Target, large ribosomal subunit protein uL24 from an unclassified Ignavibacteriota bacterium: MKLKIKKGDTVQVITGVDKGKEGRVLEIYPSKMKVLVEGVNEKIKHEKPSQQNQQGGRVTKSAPLHYSNVKLIQSK

Starting nanobody (VHH): DVQLQESGGGLVQAGGSLRLSCAASGSVSGISMMGWWRQAPGKEREFVARIFIQGNTRLADSVKGRFTISIDSAENTLALQMNRLKPEDTAVYYCFALRGSYYWGQGTQVTVSS

Predicted starting complex, target first:
């Protein structure tokens, strides 16, 4: 199945804990059939101190999710 | 980060109206979308309405024709006009804003008596 979702589109999550959330597609990963959606599929990660984050610690970051978990709401 | 404060909830008779407001503060530059979700006791939370900063709106089918969403971008204030309220609209209404992540208010209770 080829992705019909592109960067900049607005999608809605149709399954899981984020069901119903909308977000803009920030990036697509066609070979893995995944999309990165603003505000969706956030994970807590432990980052070591760095120049951008001198405190380190728990950081919330979005992770890509499979195309089948979203539907297109609006094309860019 | 973004802070959200809801107001305007309360008790109203069926058929009545309420207007909810949500004031956004903090890092409000870059908010792309604001909206409302609601949760009734013992039920899953559900989408109510959202508006993109550019003006595009979407409402849940259960509230179309009765609710209107708007935003005053100069004051970063979101509003939800709720008309023809029904007992099934009883819920805690949560304002949200999307700025990289979802930010949520603490909620405002809306109770519609029959």
């Amino acid at each position: 199945m080829k992705l019909k979702i592109k960067k900049g589109d607005t999608v809605q999550v149709i399954t899981g804990v984020d069901k119903g959330k909308e977000g803009r597609v920030l990036e697509i990963y066609p070979s893995k059939m995944k999309v990165l959606v603003e505000g969706v599929n956030e994970k807590i990660k432990h980052e070591k101190p760095s120049q951008q984050n001198q405190q380190g610690g728990r950081v919330t970051k979005s992770a890509p999710l499979h195309y089948s978990n979203v539907k297109l709401i609006q094309s860019k | 980060d973004v802070q959200l404060q809801e107001s305007g909830g309360g008790l109203v008779q069926a058929g009545g109206s309420l207007r909810l407001s949500c004031a956004a503060s903090g890092s409000v530059s870059g908010i792309s979308m604001m909206g409302w979700w609601r949760q009734a006791p013992g039920k899953e939370r559900e989408f109510v309405a959202r508006i993109f900063i550019q003006g595009n709106t979407r409402l849940a089918d259960s509230v179309k024709g009765r609710f209107t969403i708007s935003i005053d971008s100069a004051e970063n204030t979101l509003a939800l006009q709720m008309n023809r309220l029904k007992p099934e609209d009883t819920a805690v209404y949560y304002c949200f804003a999307l700025r990289g992540s979802y930010y949520w208010g603490q909620g405002t209770q809306v109770t519609v008596s029959s």

The site lay across the target's strands and adjoining loops. Target E22 formed salt bridges with R50 and R58 of the nanobody's CDR2, with M33 of CDR1 packed alongside. CDR2 also reached target T10 and Q74, while CDR3 met K21, E22, E38, G39 and E42. Framework W37 rested on target G20 and K21.

Numbering runs sequentially along each chain and follows no antibody scheme, and all substitutions are in the nanobody. Structures and outcomes alike were computed, and none was checked by experiment.

## Variant 1: CDR3

The starting design, as the first template, received L98->R/G100->P/S101->V. L98 had packed against target E38, the G100 backbone had hydrogen-bonded to E38 and G39, and S101 to E42. Predicted binding was far weaker. No reliable pose emerged, but proline lacks a backbone NH and valine a hydroxyl, so lost hydrogen bonds may have contributed.

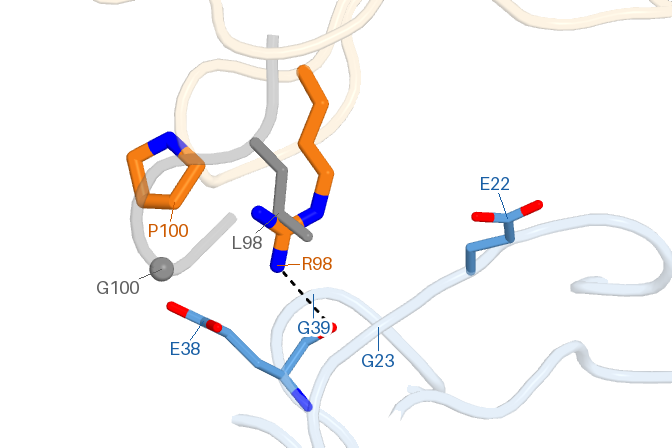
L98->R and G100->P near target E22, E38 and G39, with old side chains gray, new ones orange and target residues blue. In every panel, a dashed line is a polar contact in that particular model; the discussion ignores those that don't recur across predictions.

## Variant 2: CDR2 and CDR3

Q54->E/R58->H/Y102->Q replaced a glutamine that grazed target R24, an arginine paired with E22, and a tyrosine that lay on K21 and G39 while hydrogen-bonding to the E22 backbone. The calculation strongly disfavored it, and the nanobody could not be placed with confidence. Histidine, shorter and mostly neutral, probably could not sustain the salt bridge, and glutamine offered no ring for packing.

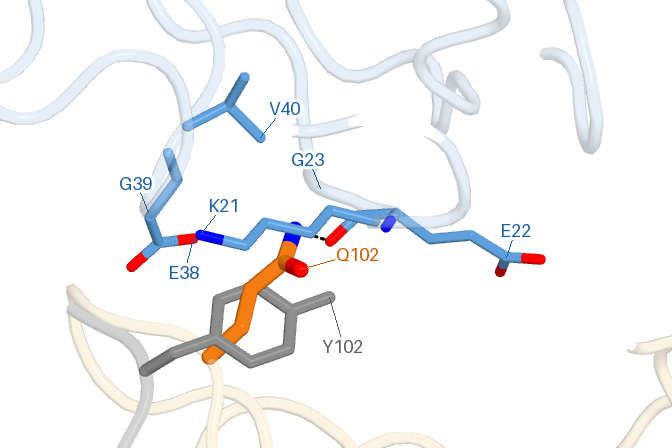
Y102->Q beside target K21, E22 and G39.

## Variant 3: CDR2 and CDR3

In R58->Y/L98->I/Y102->G, the original residues had contacted target E22, E38 and the K21/G39 surface, respectively. The result was a large predicted loss, with no dependable pose. Removing both a positive charge and the ring at 102 plausibly cost too much, though the effects were not separated.

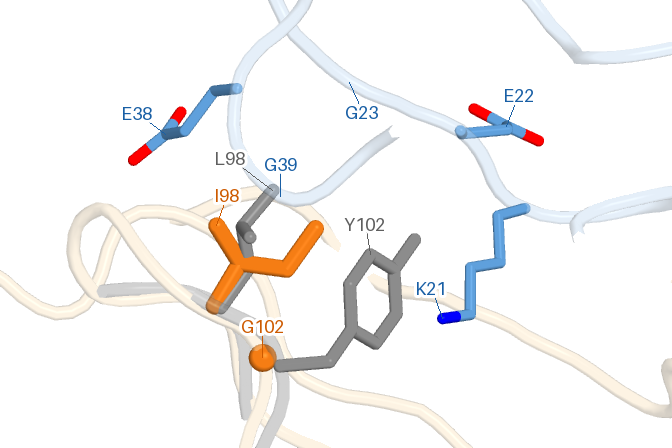
Y102->G and L98->I overlaid on the template's pose, near target K21, E38 and G39.

## Variant 4: CDR1 and CDR2

S32->F/Q54->E/N56->S altered the periphery, where S32 had brushed target E38, Q54 had brushed R24, and N56 had hydrogen-bonded to Q74. This variant was predicted to bind better and became the template. F32 now packed against target R24, E54 lightly touched Q74, and S56 had no lasting contact. Aromatic rings pair well with arginine, making F32 a plausible, though not isolated, source of the gain.

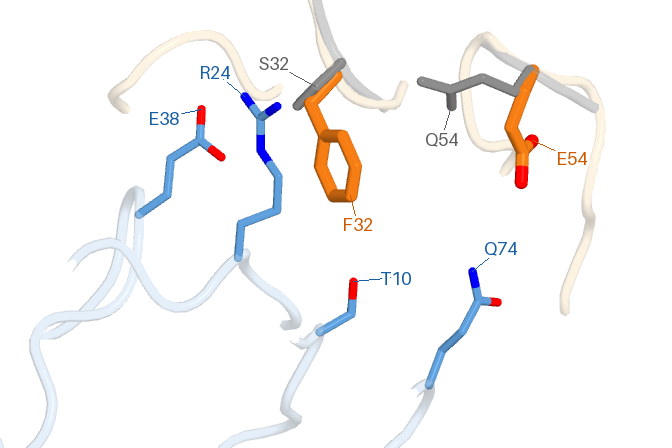
S32->F and Q54->E with target R24, E38 and Q74.

## Variant 5: CDR1 and CDR3

F32->N/M33->R/L98->K exchanged hydrophobic residues that had rested on target R24, E22 and E38, respectively. It was far inferior by the score, and its placement was uncertain. Adding positive charges near the glutamates apparently did not make up for the nonpolar packing removed.

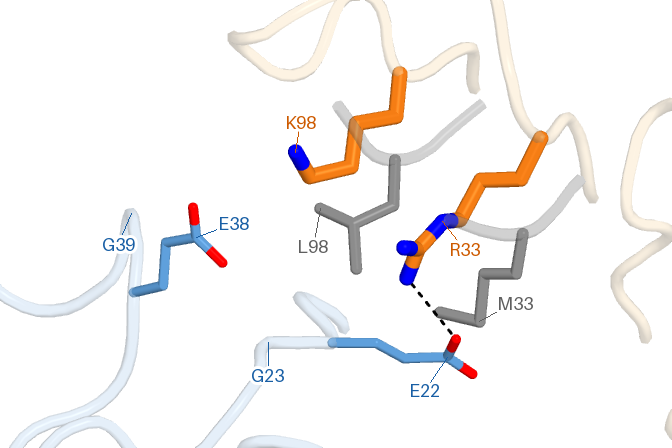
L98->K and M33->R near target E22 and E38.

## Variant 6: CDR2 and CDR3

R50->Y/R58->K/G100->R changed both arginines paired with target E22, along with the glycine bonded to E38 and G39. A large predicted loss followed, without a trustworthy model of the complex. Lysine kept a charge but lacked arginine's forked hydrogen-bonding group, so weaker pairing with E22 was one likely cause.

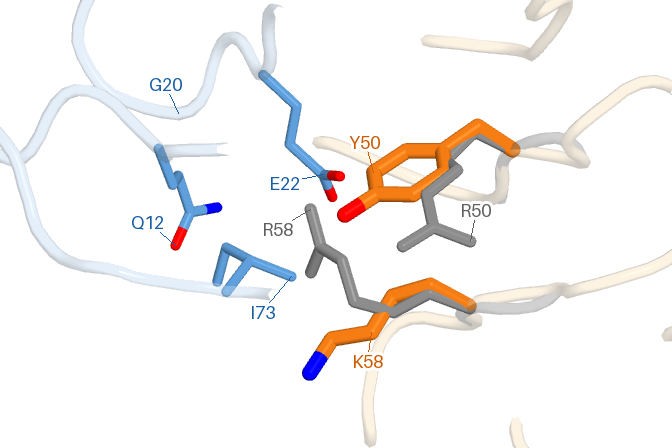
R50->Y and R58->K superimposed on the template's pose, with target Q12, G20, E22 and I73.

## Variant 7: CDR1 and CDR3

Before F32->W/L98->N/Y102->F, F32 had lain against target R24, L98 against E38, and Y102 against K21 and G39, with a hydrogen bond to the E22 backbone. The variant was predicted to bind much worse and had no well-defined pose. The missing tyrosine hydroxyl, the polar residue at 98 or the larger ring at 32 could each have mattered.

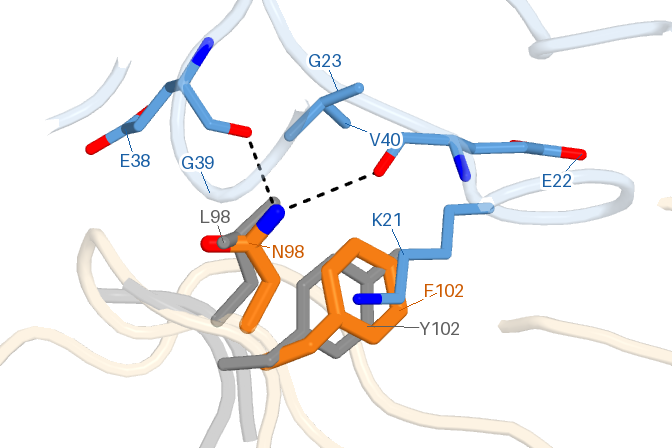
Y102->F and L98->N beside target K21, E22, E38 and G39.

## Variant 8: position 52

F52->E alone replaced the ring that had packed against target T10. Predicted binding became far weaker, leaving no reliable contacts to inspect. The carboxylate may have been repelled by nearby target E22, or been costly to bury where a nonpolar group had sat.

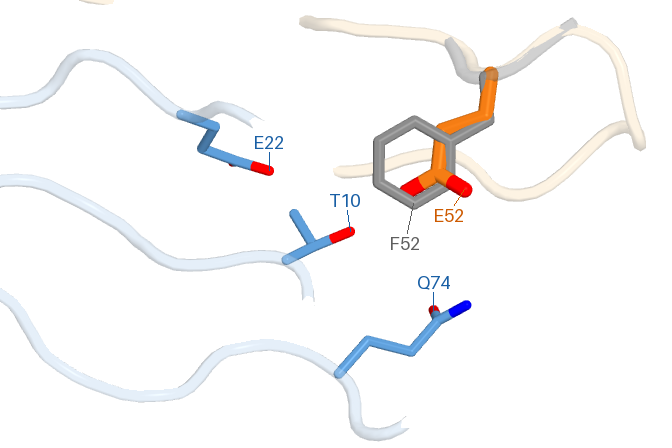
F52->E laid onto the template's pose, near target T10, E22 and Q74.

## Variant 9: position 98

L98->N changed only the leucine lying against target E38. It was strongly disfavored by the calculation, and no convincing pose was found. Asparagine is close to leucine in size but polar, which suggested that this spot needed nonpolar packing. This substitution would have sufficed to explain the loss in variant 7.

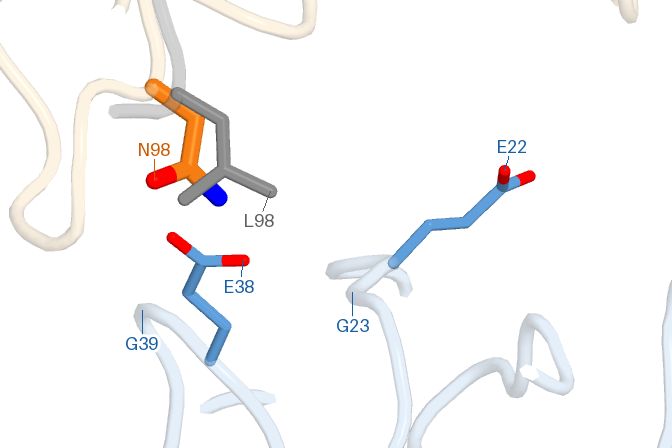
L98->N with target E22, G23, E38 and G39.

## Variant 10: CDR1 and CDR3

F32->W/M33->I/L98->E altered the side chains touching target R24, E22 and E38, respectively. By the score it fell far below the template, and its binding geometry was unresolved. A glutamate at 98 would have faced target E38, so repulsion may have compounded the loss of leucine.

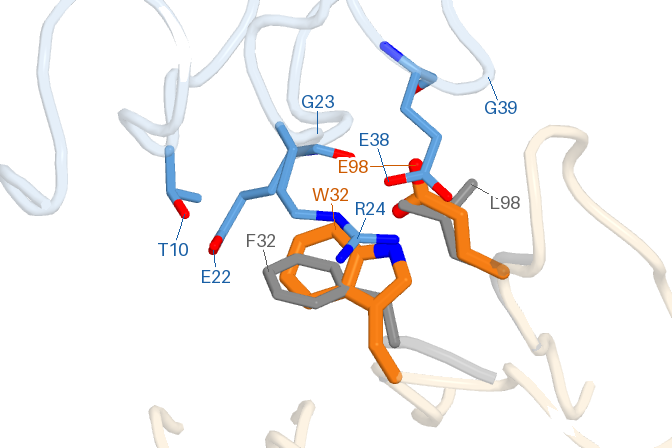
F32->W and L98->E overlaid on the template's pose, near target R24 and E38.

## Variant 11: CDR1 and CDR3

F32->Y/S101->L/Y102->F involved the ring on target R24 and the residues hydrogen-bonded to E42 and the E22 backbone. The predicted loss was large, and the pose could not be trusted. Because L98 was intact, the result hinted that the hydroxyls at 101 and 102 mattered, although Y32 could not be excluded as a cause.

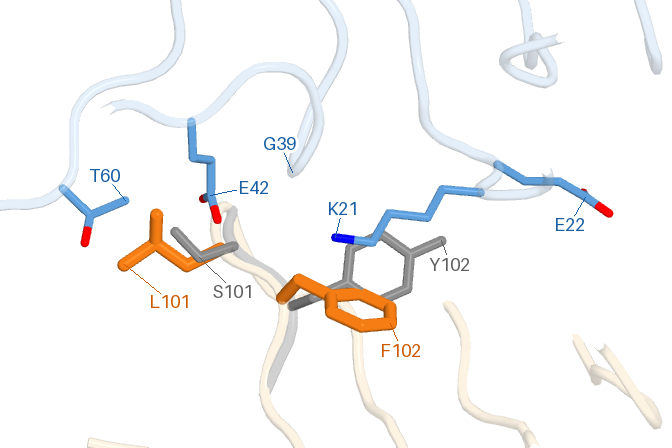
Y102->F and S101->L placed on the template's pose, with target K21, E22, G39 and E42.

## Variant 12: CDR1 and CDR2

F32->T/M34->R/F52->L replaced the rings on target R24 and T10, plus M34, which had no persistent target contact. The calculation favored this variant, making it the new template. T32 packed against and hydrogen-bonded to target E38, L52 skimmed T10 and Q74, and R34 still lacked a steady partner on the target. The unchanged E54 and S56 gained hydrogen bonds to target Q74, perhaps because the smaller, still nonpolar leucine let CDR2 settle closer.

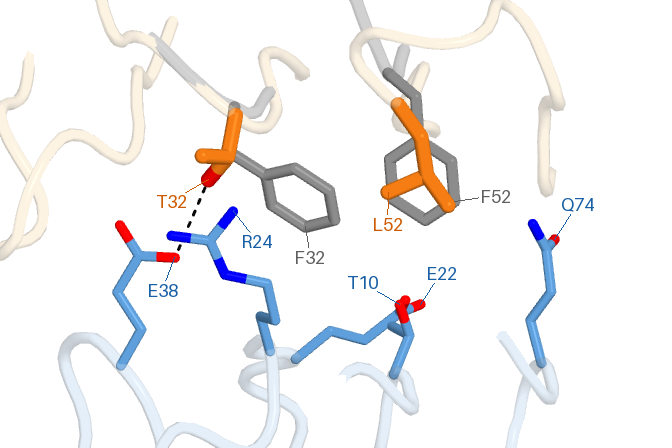
F32->T and F52->L near target T10, R24, E38 and Q74.

## Variant 13: CDR2 and CDR3

E54->V/S56->R/G100->L changed the hydrogen-bond partners of target Q74 and the glycine bonded to E38 and G39. Predicted binding was weaker. V54 lost steady contact and R56 merely packed against Q74, whereas L100 preserved the backbone bonds. The missing bonds to Q74 were therefore the most visible explanation.

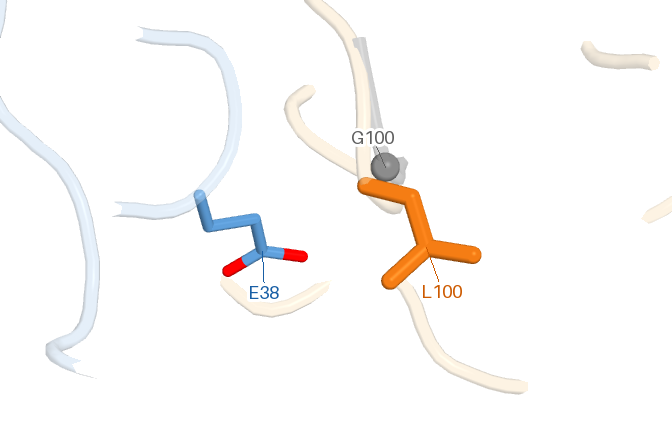
G100->L beside target E38.

## Variant 14: CDR1 and CDR2

In T32->I/S56->L/R58->Y, the outgoing residues had made hydrogen bonds to target E38 and Q74 and a salt bridge to E22, respectively. This combination was predicted to bind far worse and yielded no credible pose. Trading hydroxyls and a charge for larger hydrocarbon surfaces probably suited these polar partners poorly.

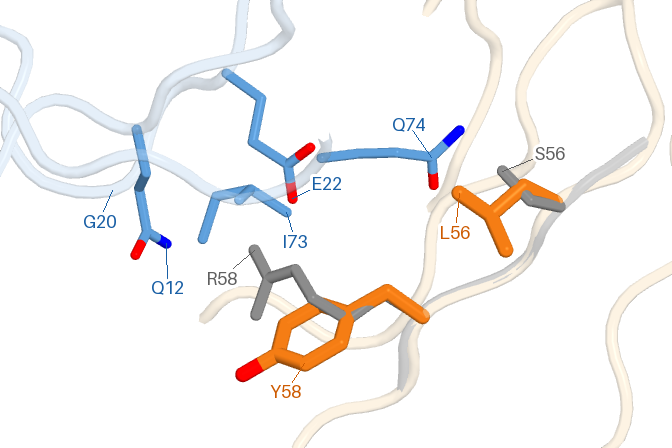
R58->Y and S56->L superimposed on the template's pose, near target E22, I73 and Q74.

## Variant 15: position 32

T32->F restored phenylalanine in place of the threonine that had packed and hydrogen-bonded at target E38. It brought a predicted gain and was carried forward as the template. F32 again lay against target R24, a contact apparently worth more than threonine's. Since this variant differed from variant 4 only by M34->R/F52->L, that pair evidently accounted for the gain in variant 12.

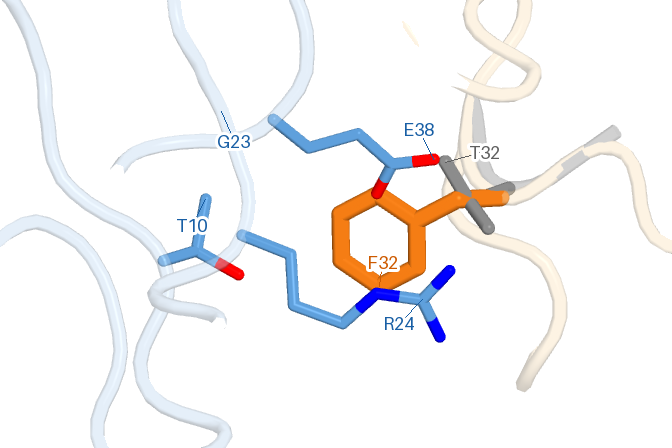
T32->F with target T10, R24 and E38.

## Variant 16: CDR1 and CDR3

F32->Y/L98->V/Y102->W made conservative exchanges at residues contacting target R24, E38 and the K21/E22/G39 patch, respectively. The variant was far inferior by the score. Y32 stayed on R24 and added a hydrogen bond to target T10, V98 still touched E38, and W102 covered its patch but lacked the bond to the E22 backbone. That missing bond or valine's shorter reach may have been responsible, though the contacts only partly explained so large a loss.

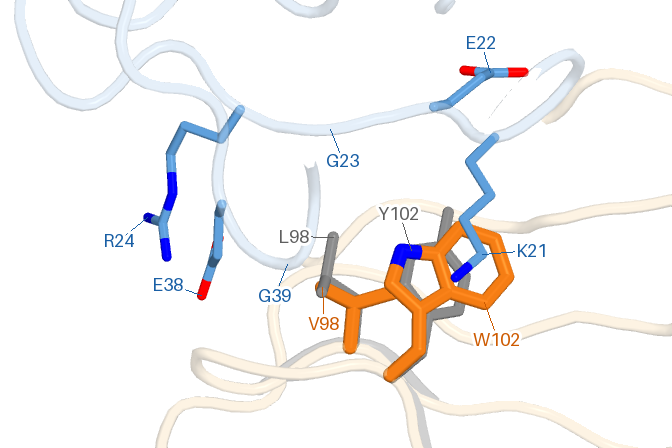
Y102->W and L98->V near target K21, E22, E38 and G39.

## The resulting design

Variant 15 was the best overall, carrying S32->F/M34->R/F52->L/Q54->E/N56->S. It was predicted to bind far better than the starting nanobody, with a confidently modeled interface.

Its sequence: DVQLQESGGGLVQAGGSLRLSCAASGSVSGIFMRGWWRQAPGKEREFVARILIEGSTRLADSVKGRFTISIDSAENTLALQMNRLKPEDTAVYYCFALRGSYYWGQGTQVTVSS

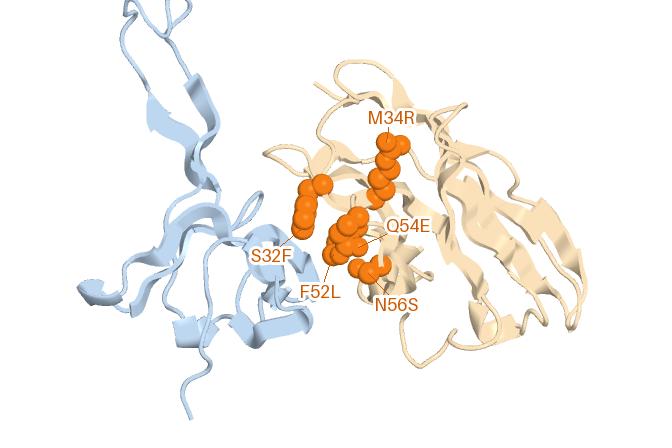
The whole final complex, with the target pale blue, the nanobody pale orange and side chains that differ from the start as orange spheres.

## What the target wants

The predictions favored keeping nanobody R50 and R58 paired with target E22, with M33 packed beside them and W37 on target G20. In CDR3 they favored leucine at 98 against target E38, a backbone at 100 able to bond to E38 and G39, and the hydroxyl-bearing S101 and Y102 for E42 and the E22 backbone. Of these positions, only 98 was changed alone, and 37 was never varied.

The predicted gains came at the periphery: phenylalanine at 32 against target R24, and leucine at 52 together with R34, accompanied by hydrogen bonds from E54 and S56 to target Q74. The clearest things to avoid were asparagine at 98 and glutamate at 52. Every combination that replaced R58, L98 or Y102 was also strongly disfavored, even when the replacement was chemically similar.